# Antibody variants against an XRE family regulator

The target is an XRE family transcriptional regulator from Alphaproteobacteria.

Target sequence: MKLRRVVAQNLRRQRRKSGLSQEELADRAGLNRNYIGMIEREENSPTVDALEQISEALGIDPVVLFQDR

Starting antibody Fv, with heavy (HC) and light (LC) chains each numbered sequentially: VH: QVQLVQSGAEVKKPGASVKVSCKASGYNVNRTFLHWVRQAPGQGLEWMGRIIPFLGMTKYAPRLQDRVTMTRDTSTSTVYMELSSLRSEDTAVYYCARLWGGPKSKNYWGQGTTVTVSS VL: DVVMTQSPLSLPVTLGQPASISCKSSQSLGTRYRKNRLNWFQQRPGQSPRRLIYEASNRDSGVPDRFSGSGSGTDFTLKISRVEAEDVGVYYCMQSLSIRRTFGQGTRLEIK

A model of the two together, with the target as the first chain:
């Protein structure tokens, strides 16, 4: 499975578990309001810096975004 | 109960290499980013680089990138920093650290490893 | 690189008096969308650094309330409302905007 898809699926799962919309998570992570949606639709390859900010906003270890299953 | 435990002090001659280990207990180092920071006697903190153990990806400070190598052993929750072509100016305490910038108490530092380079 | 500049570099303070340390960054550490990625560390003599403040103004667990952080964008301040003997050490600001963390030069706090 391509890493972009794994990150997209994990991000969606973790975001929904936290009860956040794509725009709410982007705002909390300090990212452009469309950035989360682009990642989840696999339209963008997120930077490692962005994934760190997202993991901090969600309160999760960054590896969770990369785990396959 | 989370700890980053580093290998012991080392004395080296100029031109040699040193390899410092950092082992996590209480959590798996492969879940996070880890940084190496050094502090020469009486000086400030100098960022050396970072490893992402679960991806095997590294980034080094430009001043050190030709001499530093960071590796990991995924089976033992351990990361390593190796510095080659040692000079007297490399005498420092070397720290591994989780430099977490967010909430929760996830910022951890190793106890430091003194490396002395003397001719 | 994000350059972090602290002042003063040496800060002698009388016990019980306030102390204030400035940190300036070469680029903004926060926006309307992003928390300020500024951290303060304390390093007591002979010890590893410990985090005091994250996101410019939030105290870490176990940090006394006499420590406070403020500021945004490029200008940040750490304050100690009443300096105690145990506060002797070196204080560092660090940006966590990027994976390449950078530190201020350090401020040595001493009791005079």
């Amino acid at each position: 499975m391509k890493l972009r898809r794994v990150v997209a699926q994990n991000l969606r799962r973790q975001r929904r578990k936290s009860g956040l919309s794509q725009e709410e998570l982007a705002d909390r992570a300090g990212l452009n309001r469309n950035y989360i949606g682009m990642i989840e639709r696999e339209e963008n390859s997120p930077t490692v810096d962005a994934l760190e900010q997202i993991s901090e906003a969600l309160g999760i270890d960054p590896v969770v975004l990369f785990q396959d299953r | 109960q989370v700890q980053l435990v580093q290998s012991g002090a080392e004395v080296k001659k100029p031109g040699a290499s040193v390899k410092v280990s950092c082992k996590a207990s209480g959590y798996n180092v492969n879940r996070t980013f880890l940084h190496w920071v050094r502090q020469a006697p009486g000086q400030g903190l100098e960022w050396m680089g970072r490893i992402i153990p679960f991806l095997g990806m590294t980034k080094y400070a430009p001043r050190l990138q030709d001499r530093v190598t960071m590796t990991r052993d995924t089976s033992t929750s351990t990361v390593y920093m190796e510095l080659s072509s040692l000079r007297s100016e490399d005498t420092a305490v070397y720290y591994c650290a989780r430099l977490w910038g967010g909430p929760k108490s996830k910022n951890y530092w190793g106890q430091g490893t003194t490396v002395t380079v003397s001719s | 690189d994000v350059v972090m500049t602290q002042s003063p570099l040496s800060l002698p303070v009388t016990l019980g008096q306030p102390a204030s340390i400035s940190c300036k960054s070469s680029q903004s550490l926060g926006t309307r969308y992003r928390k300020n990625r500024l951290n303060w560390f304390q390093q007591r003599p002979g010890q590893s650094p410990r985090r005091l403040i994250y996101e410019a103004s939030n105290r870490d667990s176990g940090v006394p309330d006499r420590f406070s952080g403020s500021g945004s964008g490029t200008d940040f301040t750490l304050k100690i409302s009443r300096v105690e003997a145990e506060d002797v050490g070196v204080y560092y600001c660090m940006q966590s905007l990027s994976i390449r963390r950078t530190f201020g030069q350090g401020t040595r706090l001493e009791i005079k």

All structures and binding effects described here are computed predictions, not measurements.

## Around HC CDR2 and CDR3

Would swapping the starting design for the HC I52Y variant improve our hit?

No, it is a predicted setback. HC Ile52 in CDR2 only grazes target Val48, and with tyrosine there the antibody finds no reliable pose. The hydroxyl may be unwelcome on this nonpolar patch. The starting design remains the current lead.

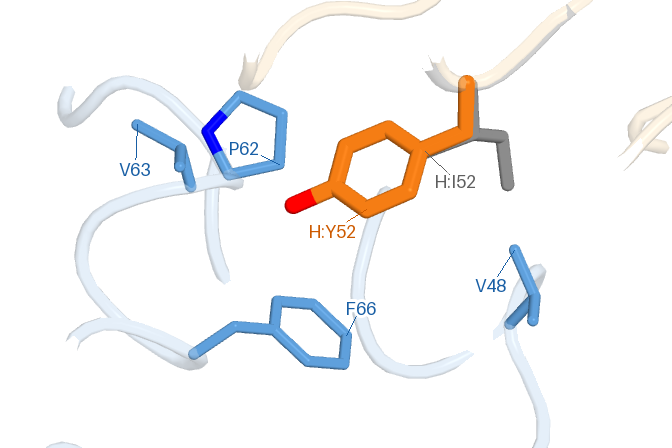
HC I52Y laid onto the earlier pose, with the old side chain gray, the new one orange, and target Val48, Pro62, Val63 and Phe66 blue. The close-ups each come from a single predicted structure, whose polar contacts are dashed; a bond that most other predictions lack is treated as absent in the text.

Does HC W100Y sacrifice binding strength?

Yes, predicted strength falls. HC Trp100 in CDR3 rests against target Glu56, whereas the tyrosine design cannot be placed with confidence. The smaller ring probably covers this surface less well, and tryptophan stays.

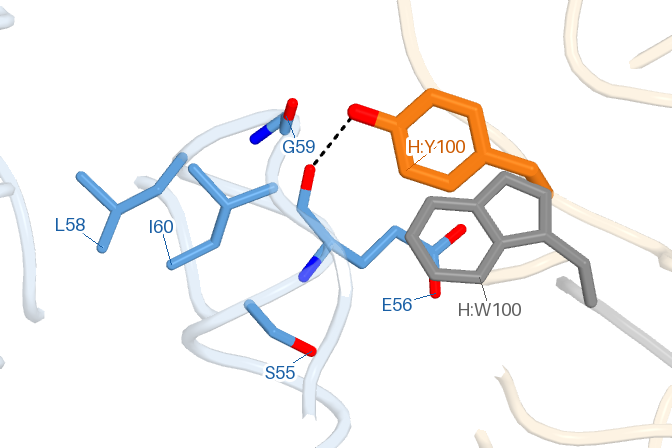
HC W100Y beside target Ser55, Glu56 and Gly59.

True or false: HC L55F/LC R37Y binds less tightly than the current lead.

False; modelled binding is roughly equal, although the pose differs. HC residue 55 moves from target Phe66 to Asp61, Pro62 and Val63. LC residue 37, in CDR1, trades a hydrogen bond to target Gln53 and a salt bridge to Glu56 for a hydrogen bond to Asp27 and contact with Arg28. Neither change is kept.

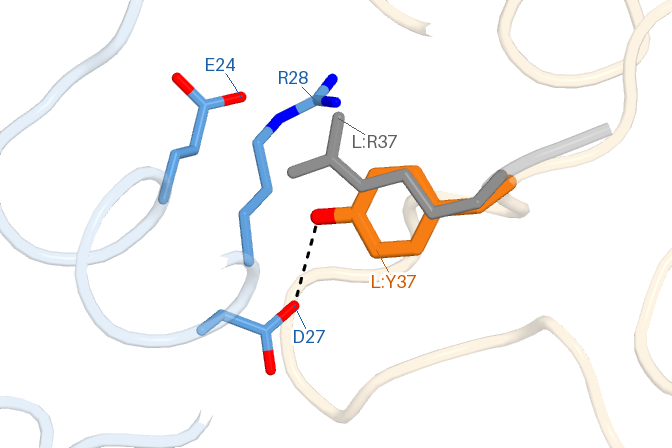
LC R37Y near target Glu24, Asp27 and Arg28, with the old binder laid onto the new pose.

Is HC I52F something I'd regret ordering, binding-wise?

No, predicted binding improves greatly, and this becomes the current lead. Where isoleucine hardly reaches target Val48, phenylalanine lies against Pro62 and Phe66. HC Phe33 also gains target Leu51, while HC Phe54 loses Pro62. Given the tyrosine result, this patch seems to favor a ring without a polar tip.

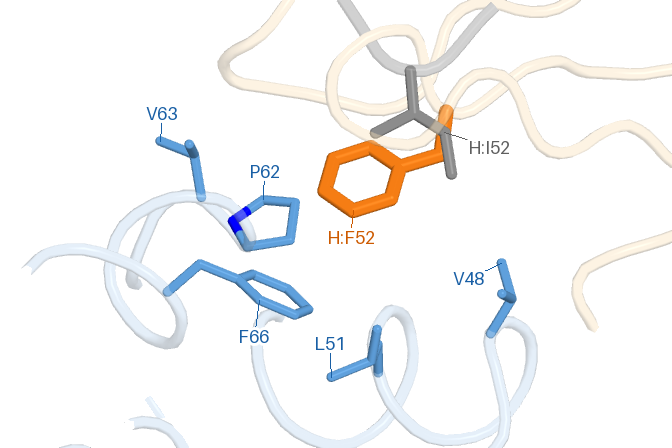
HC I52F among target Val48, Leu51, Pro62 and Phe66.

## LC CDR3 and the acidic helix

Should LC I99T be considered a gain-of-binding variant?

Yes, it is predicted to gain binding, and it joins the current lead. LC Ile99 presses against target Asp49 and Glu52. Threonine keeps the Asp49 contact and forms a hydrogen bond with Glu52, so a small polar group appears to suit these carboxylates better than plain hydrocarbon.

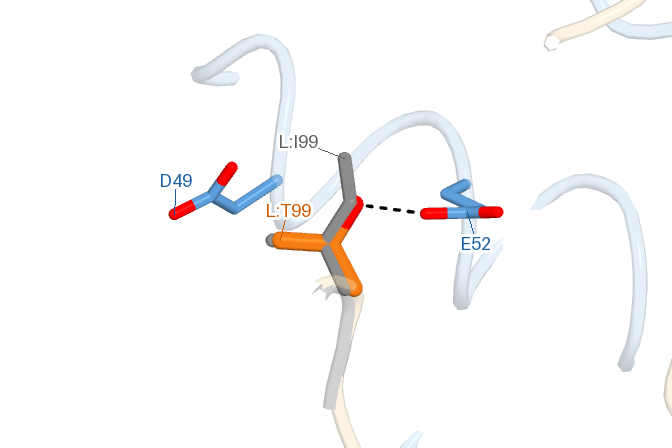
LC I99T beside target Asp49 and Glu52.

Would swapping the current lead for the LC R101A variant improve our hit?

No, the computed setback is large, and arginine stays. LC Arg101 forms salt bridges with both target Glu52 and Glu56. Alanine has neither the charge nor the reach for these, which likely explains why no dependable pose emerges.

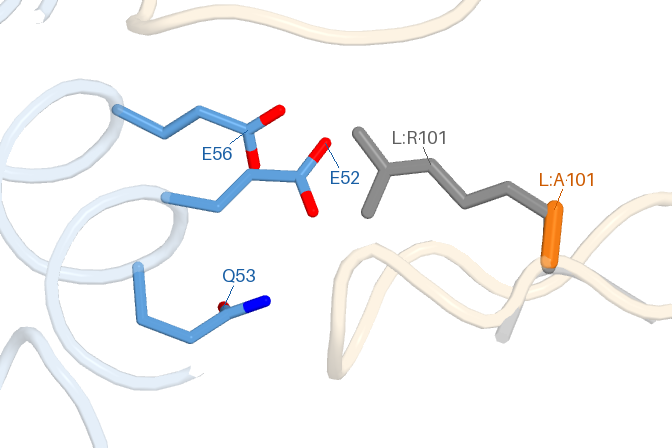
LC R101A laid onto the earlier pose, near target Glu52, Gln53 and Glu56.

## The CDR1 loops and their neighbors

Does HC F33R/F54P sacrifice binding strength?

Yes, much of the predicted strength goes, and both changes are dropped. HC Phe33 touches target Val48, Leu51, Glu52 and Pro62, while HC Phe54 covers Val63 and Phe66. The new design has no convincing pose. Arginine may bury a charge and proline may distort CDR2, but their effects cannot be separated.

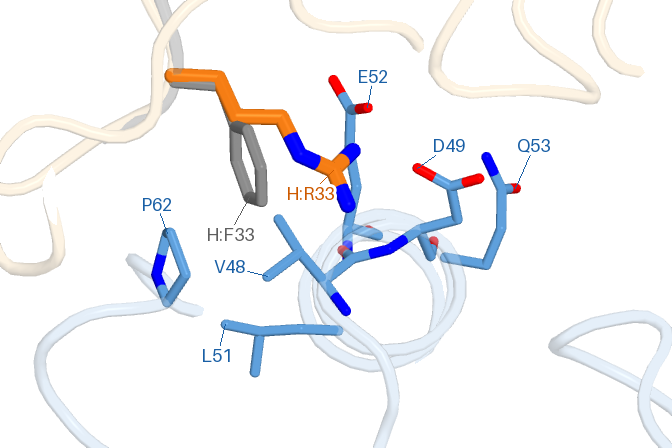
HC F33R laid onto the earlier pose, among target Val48, Leu51, Glu52 and Pro62.

True or false: LC R37Y alone binds less tightly than the current lead.

True, it is predicted to bind less tightly and is set aside. Both side chains hydrogen-bond to the backbone of target Arg28, but tyrosine leans on that residue and gives up the salt bridge to Glu56. Its rigid ring may fit this spot awkwardly.

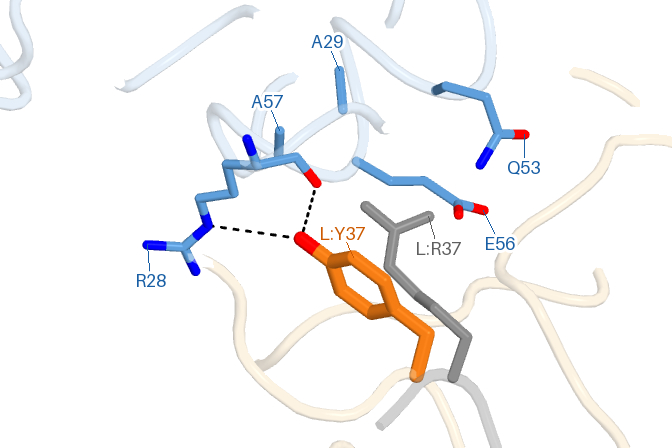
LC R37Y near target Arg28, Gln53 and Glu56.

Would I regret ordering HC R31S?

Not really; expected binding is about unchanged, and the current lead stands. Serine loses arginine's salt bridge to target Asp61 and its packing against Val63, yet still touches Asp61 and keeps the backbone hydrogen bond to Val63. New contacts may compensate: HC Thr32 meets target Pro62, and HC Lys104 hydrogen-bonds to the backbone of target Gly59.

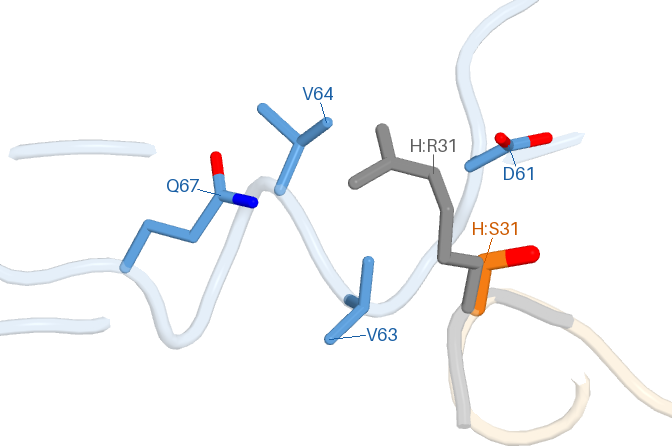
HC R31S beside target Asp61 and Val63.

Should LC R101K be considered a gain-of-binding variant?

No, predicted binding drops sharply, so arginine is retained. Lysine preserves the positive charge, but the salt bridges to target Glu52 and Glu56 give way to an uncertain pose. Spanning both glutamates probably takes arginine's longer reach and broad guanidinium group.

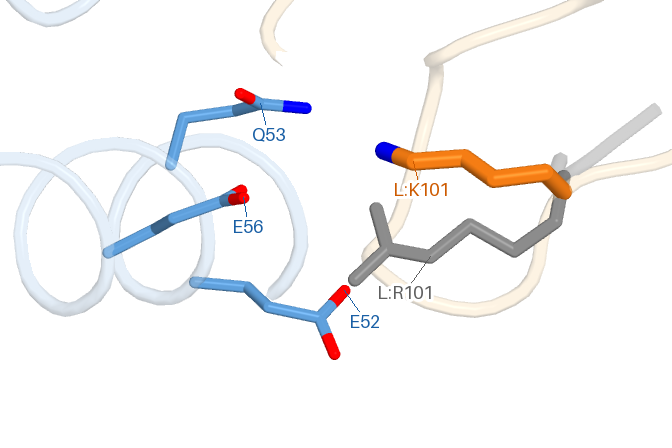
LC R101K near target Glu52, Gln53 and Glu56.

Would replacing the current lead with HC F54Y/LC R37Y improve our hit?

No, it is a major predicted setback and is not kept. The pose shifts: HC residue 54 leaves target Phe66, stays on Val63, and gains packing and a backbone hydrogen bond with Asp61. LC residue 37 exchanges its bonds to target Arg28 and Glu56 for a hydrogen bond to Asp27 and packing against Arg28. LC R37Y is unfavorable alone, so the added hydroxyl on HC residue 54 may compound the loss.

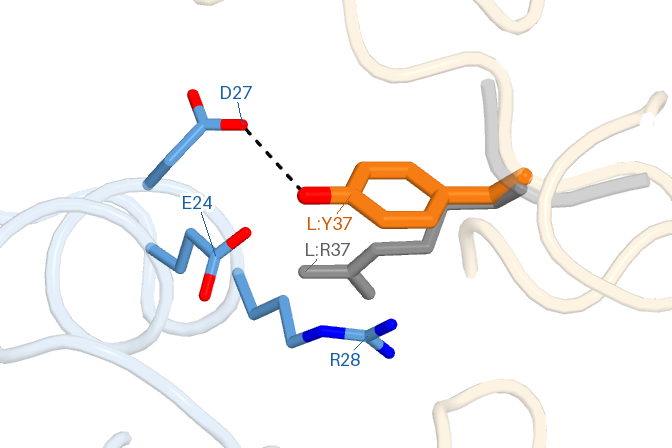
LC R37Y beside target Glu24, Asp27 and Arg28, with the old binder laid onto the new pose.

## Loops facing target Val48, Gly59 and Arg28

Does HC M57D/K104Y sacrifice binding strength?

No, modelled strength improves, and both changes enter the current lead. HC Asp57 touches target Val48, as methionine does. HC Tyr104 settles against target Gly59, which lysine only brushes, and HC Phe52 gains target Val48. A flat ring may suit the exposed backbone at glycine, but neither change can be credited alone.

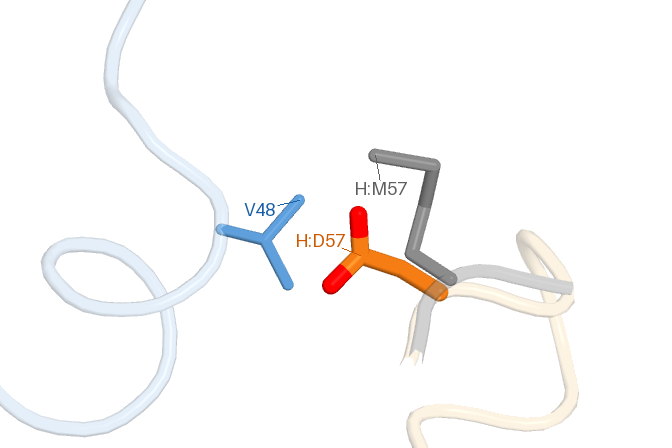
HC M57D beside target Val48.

True or false: HC F33Y/LC R37Q binds less tightly than the current lead.

True, predicted binding is far weaker, and the pair is discarded. In the current lead, HC Phe33 sits among target Val48, Leu51, Glu52 and Pro62, while LC Arg37 bonds with Arg28, Gln53 and Glu56. The new design cannot be positioned reliably, perhaps because a hydroxyl crowds the largely nonpolar site around HC residue 33.

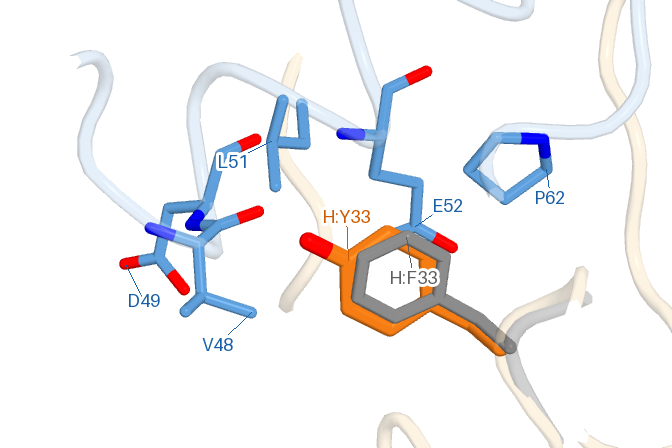
HC F33Y laid onto the earlier pose, among target Val48, Leu51, Glu52 and Pro62.

Is LC R37Q alone something I'd regret ordering?

Not really; computed binding is about the same, though the current lead keeps arginine. Glutamine loses the hydrogen bonds to target Arg28 and Gln53 and only skims Glu56, so even the salt bridge looks dispensable. This points to HC F33Y as the likely liability in the preceding pair.

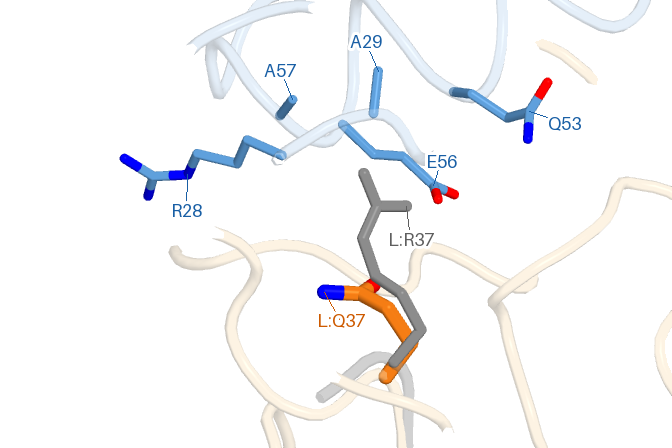
LC R37Q near target Arg28, Gln53 and Glu56.

Should LC K35W be considered a gain-of-binding variant?

Yes, it gains predicted binding and is carried forward. LC Lys35 in CDR1 holds a positive charge against target Arg28. Tryptophan spreads across target Leu20, Glu24 and Arg28, plausibly relieving repulsion while burying more surface. LC Tyr33 adds a backbone hydrogen bond to target Asp27, and LC Glu55 a salt bridge to Arg28, although LC Arg32 now approaches the like-charged target Arg33.

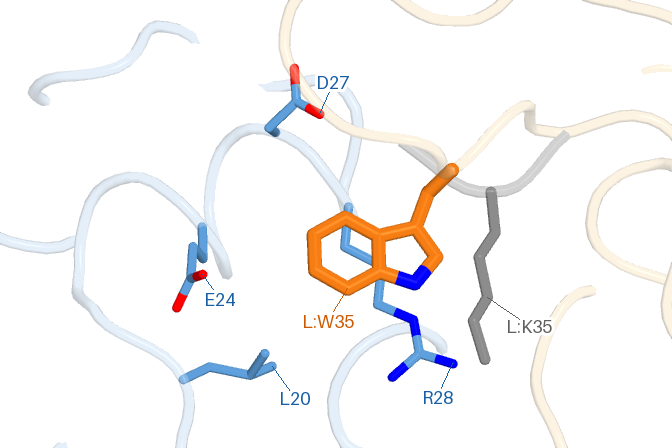
LC K35W among target Leu20, Glu24, Asp27 and Arg28.

## The whole interface

The best design overall combines HC I52F/M57D/K104Y with LC K35W/I99T. It has a confidently modelled interface and is predicted to bind far better than the start.

Final sequence: VH: QVQLVQSGAEVKKPGASVKVSCKASGYNVNRTFLHWVRQAPGQGLEWMGRIFPFLGDTKYAPRLQDRVTMTRDTSTSTVYMELSSLRSEDTAVYYCARLWGGPYSKNYWGQGTTVTVSS VL: DVVMTQSPLSLPVTLGQPASISCKSSQSLGTRYRWNRLNWFQQRPGQSPRRLIYEASNRDSGVPDRFSGSGSGTDFTLKISRVEAEDVGVYYCMQSLSTRRTFGQGTRLEIK

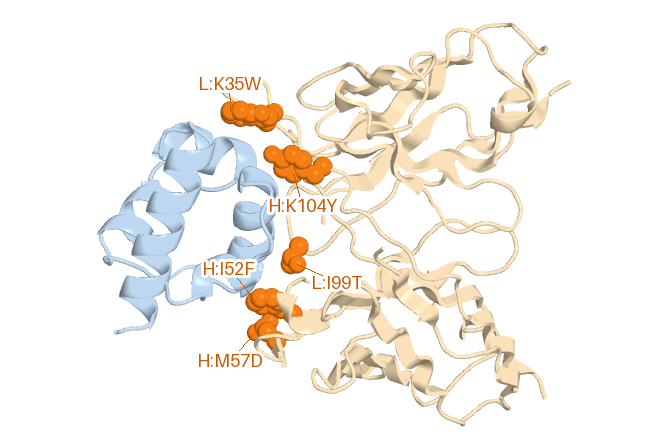
The final complex, with the target pale blue, the binder pale orange and side chains that differ from the start as orange spheres.

What does this target want from a binder?

The predictions favor phenylalanines at HC 33, 52 and 54 over the nonpolar patch of target Val48, Leu51, Pro62, Val63 and Phe66, with the clearest evidence at HC 52. Along the target's acidic helix, they favor arginine at LC 101, a small hydrogen-bonding side chain at LC 99 and tryptophan at HC 100. A large uncharged ring suits LC 35 beside target Arg28, and HC Asp57 and Tyr104 help as a pair.

The salt bridges from HC 31 and LC 37 appear optional. The predictions argue against tyrosine at HC 52, HC 100, LC 37 and probably HC 33, and against shortening LC Arg101, even when its charge is preserved.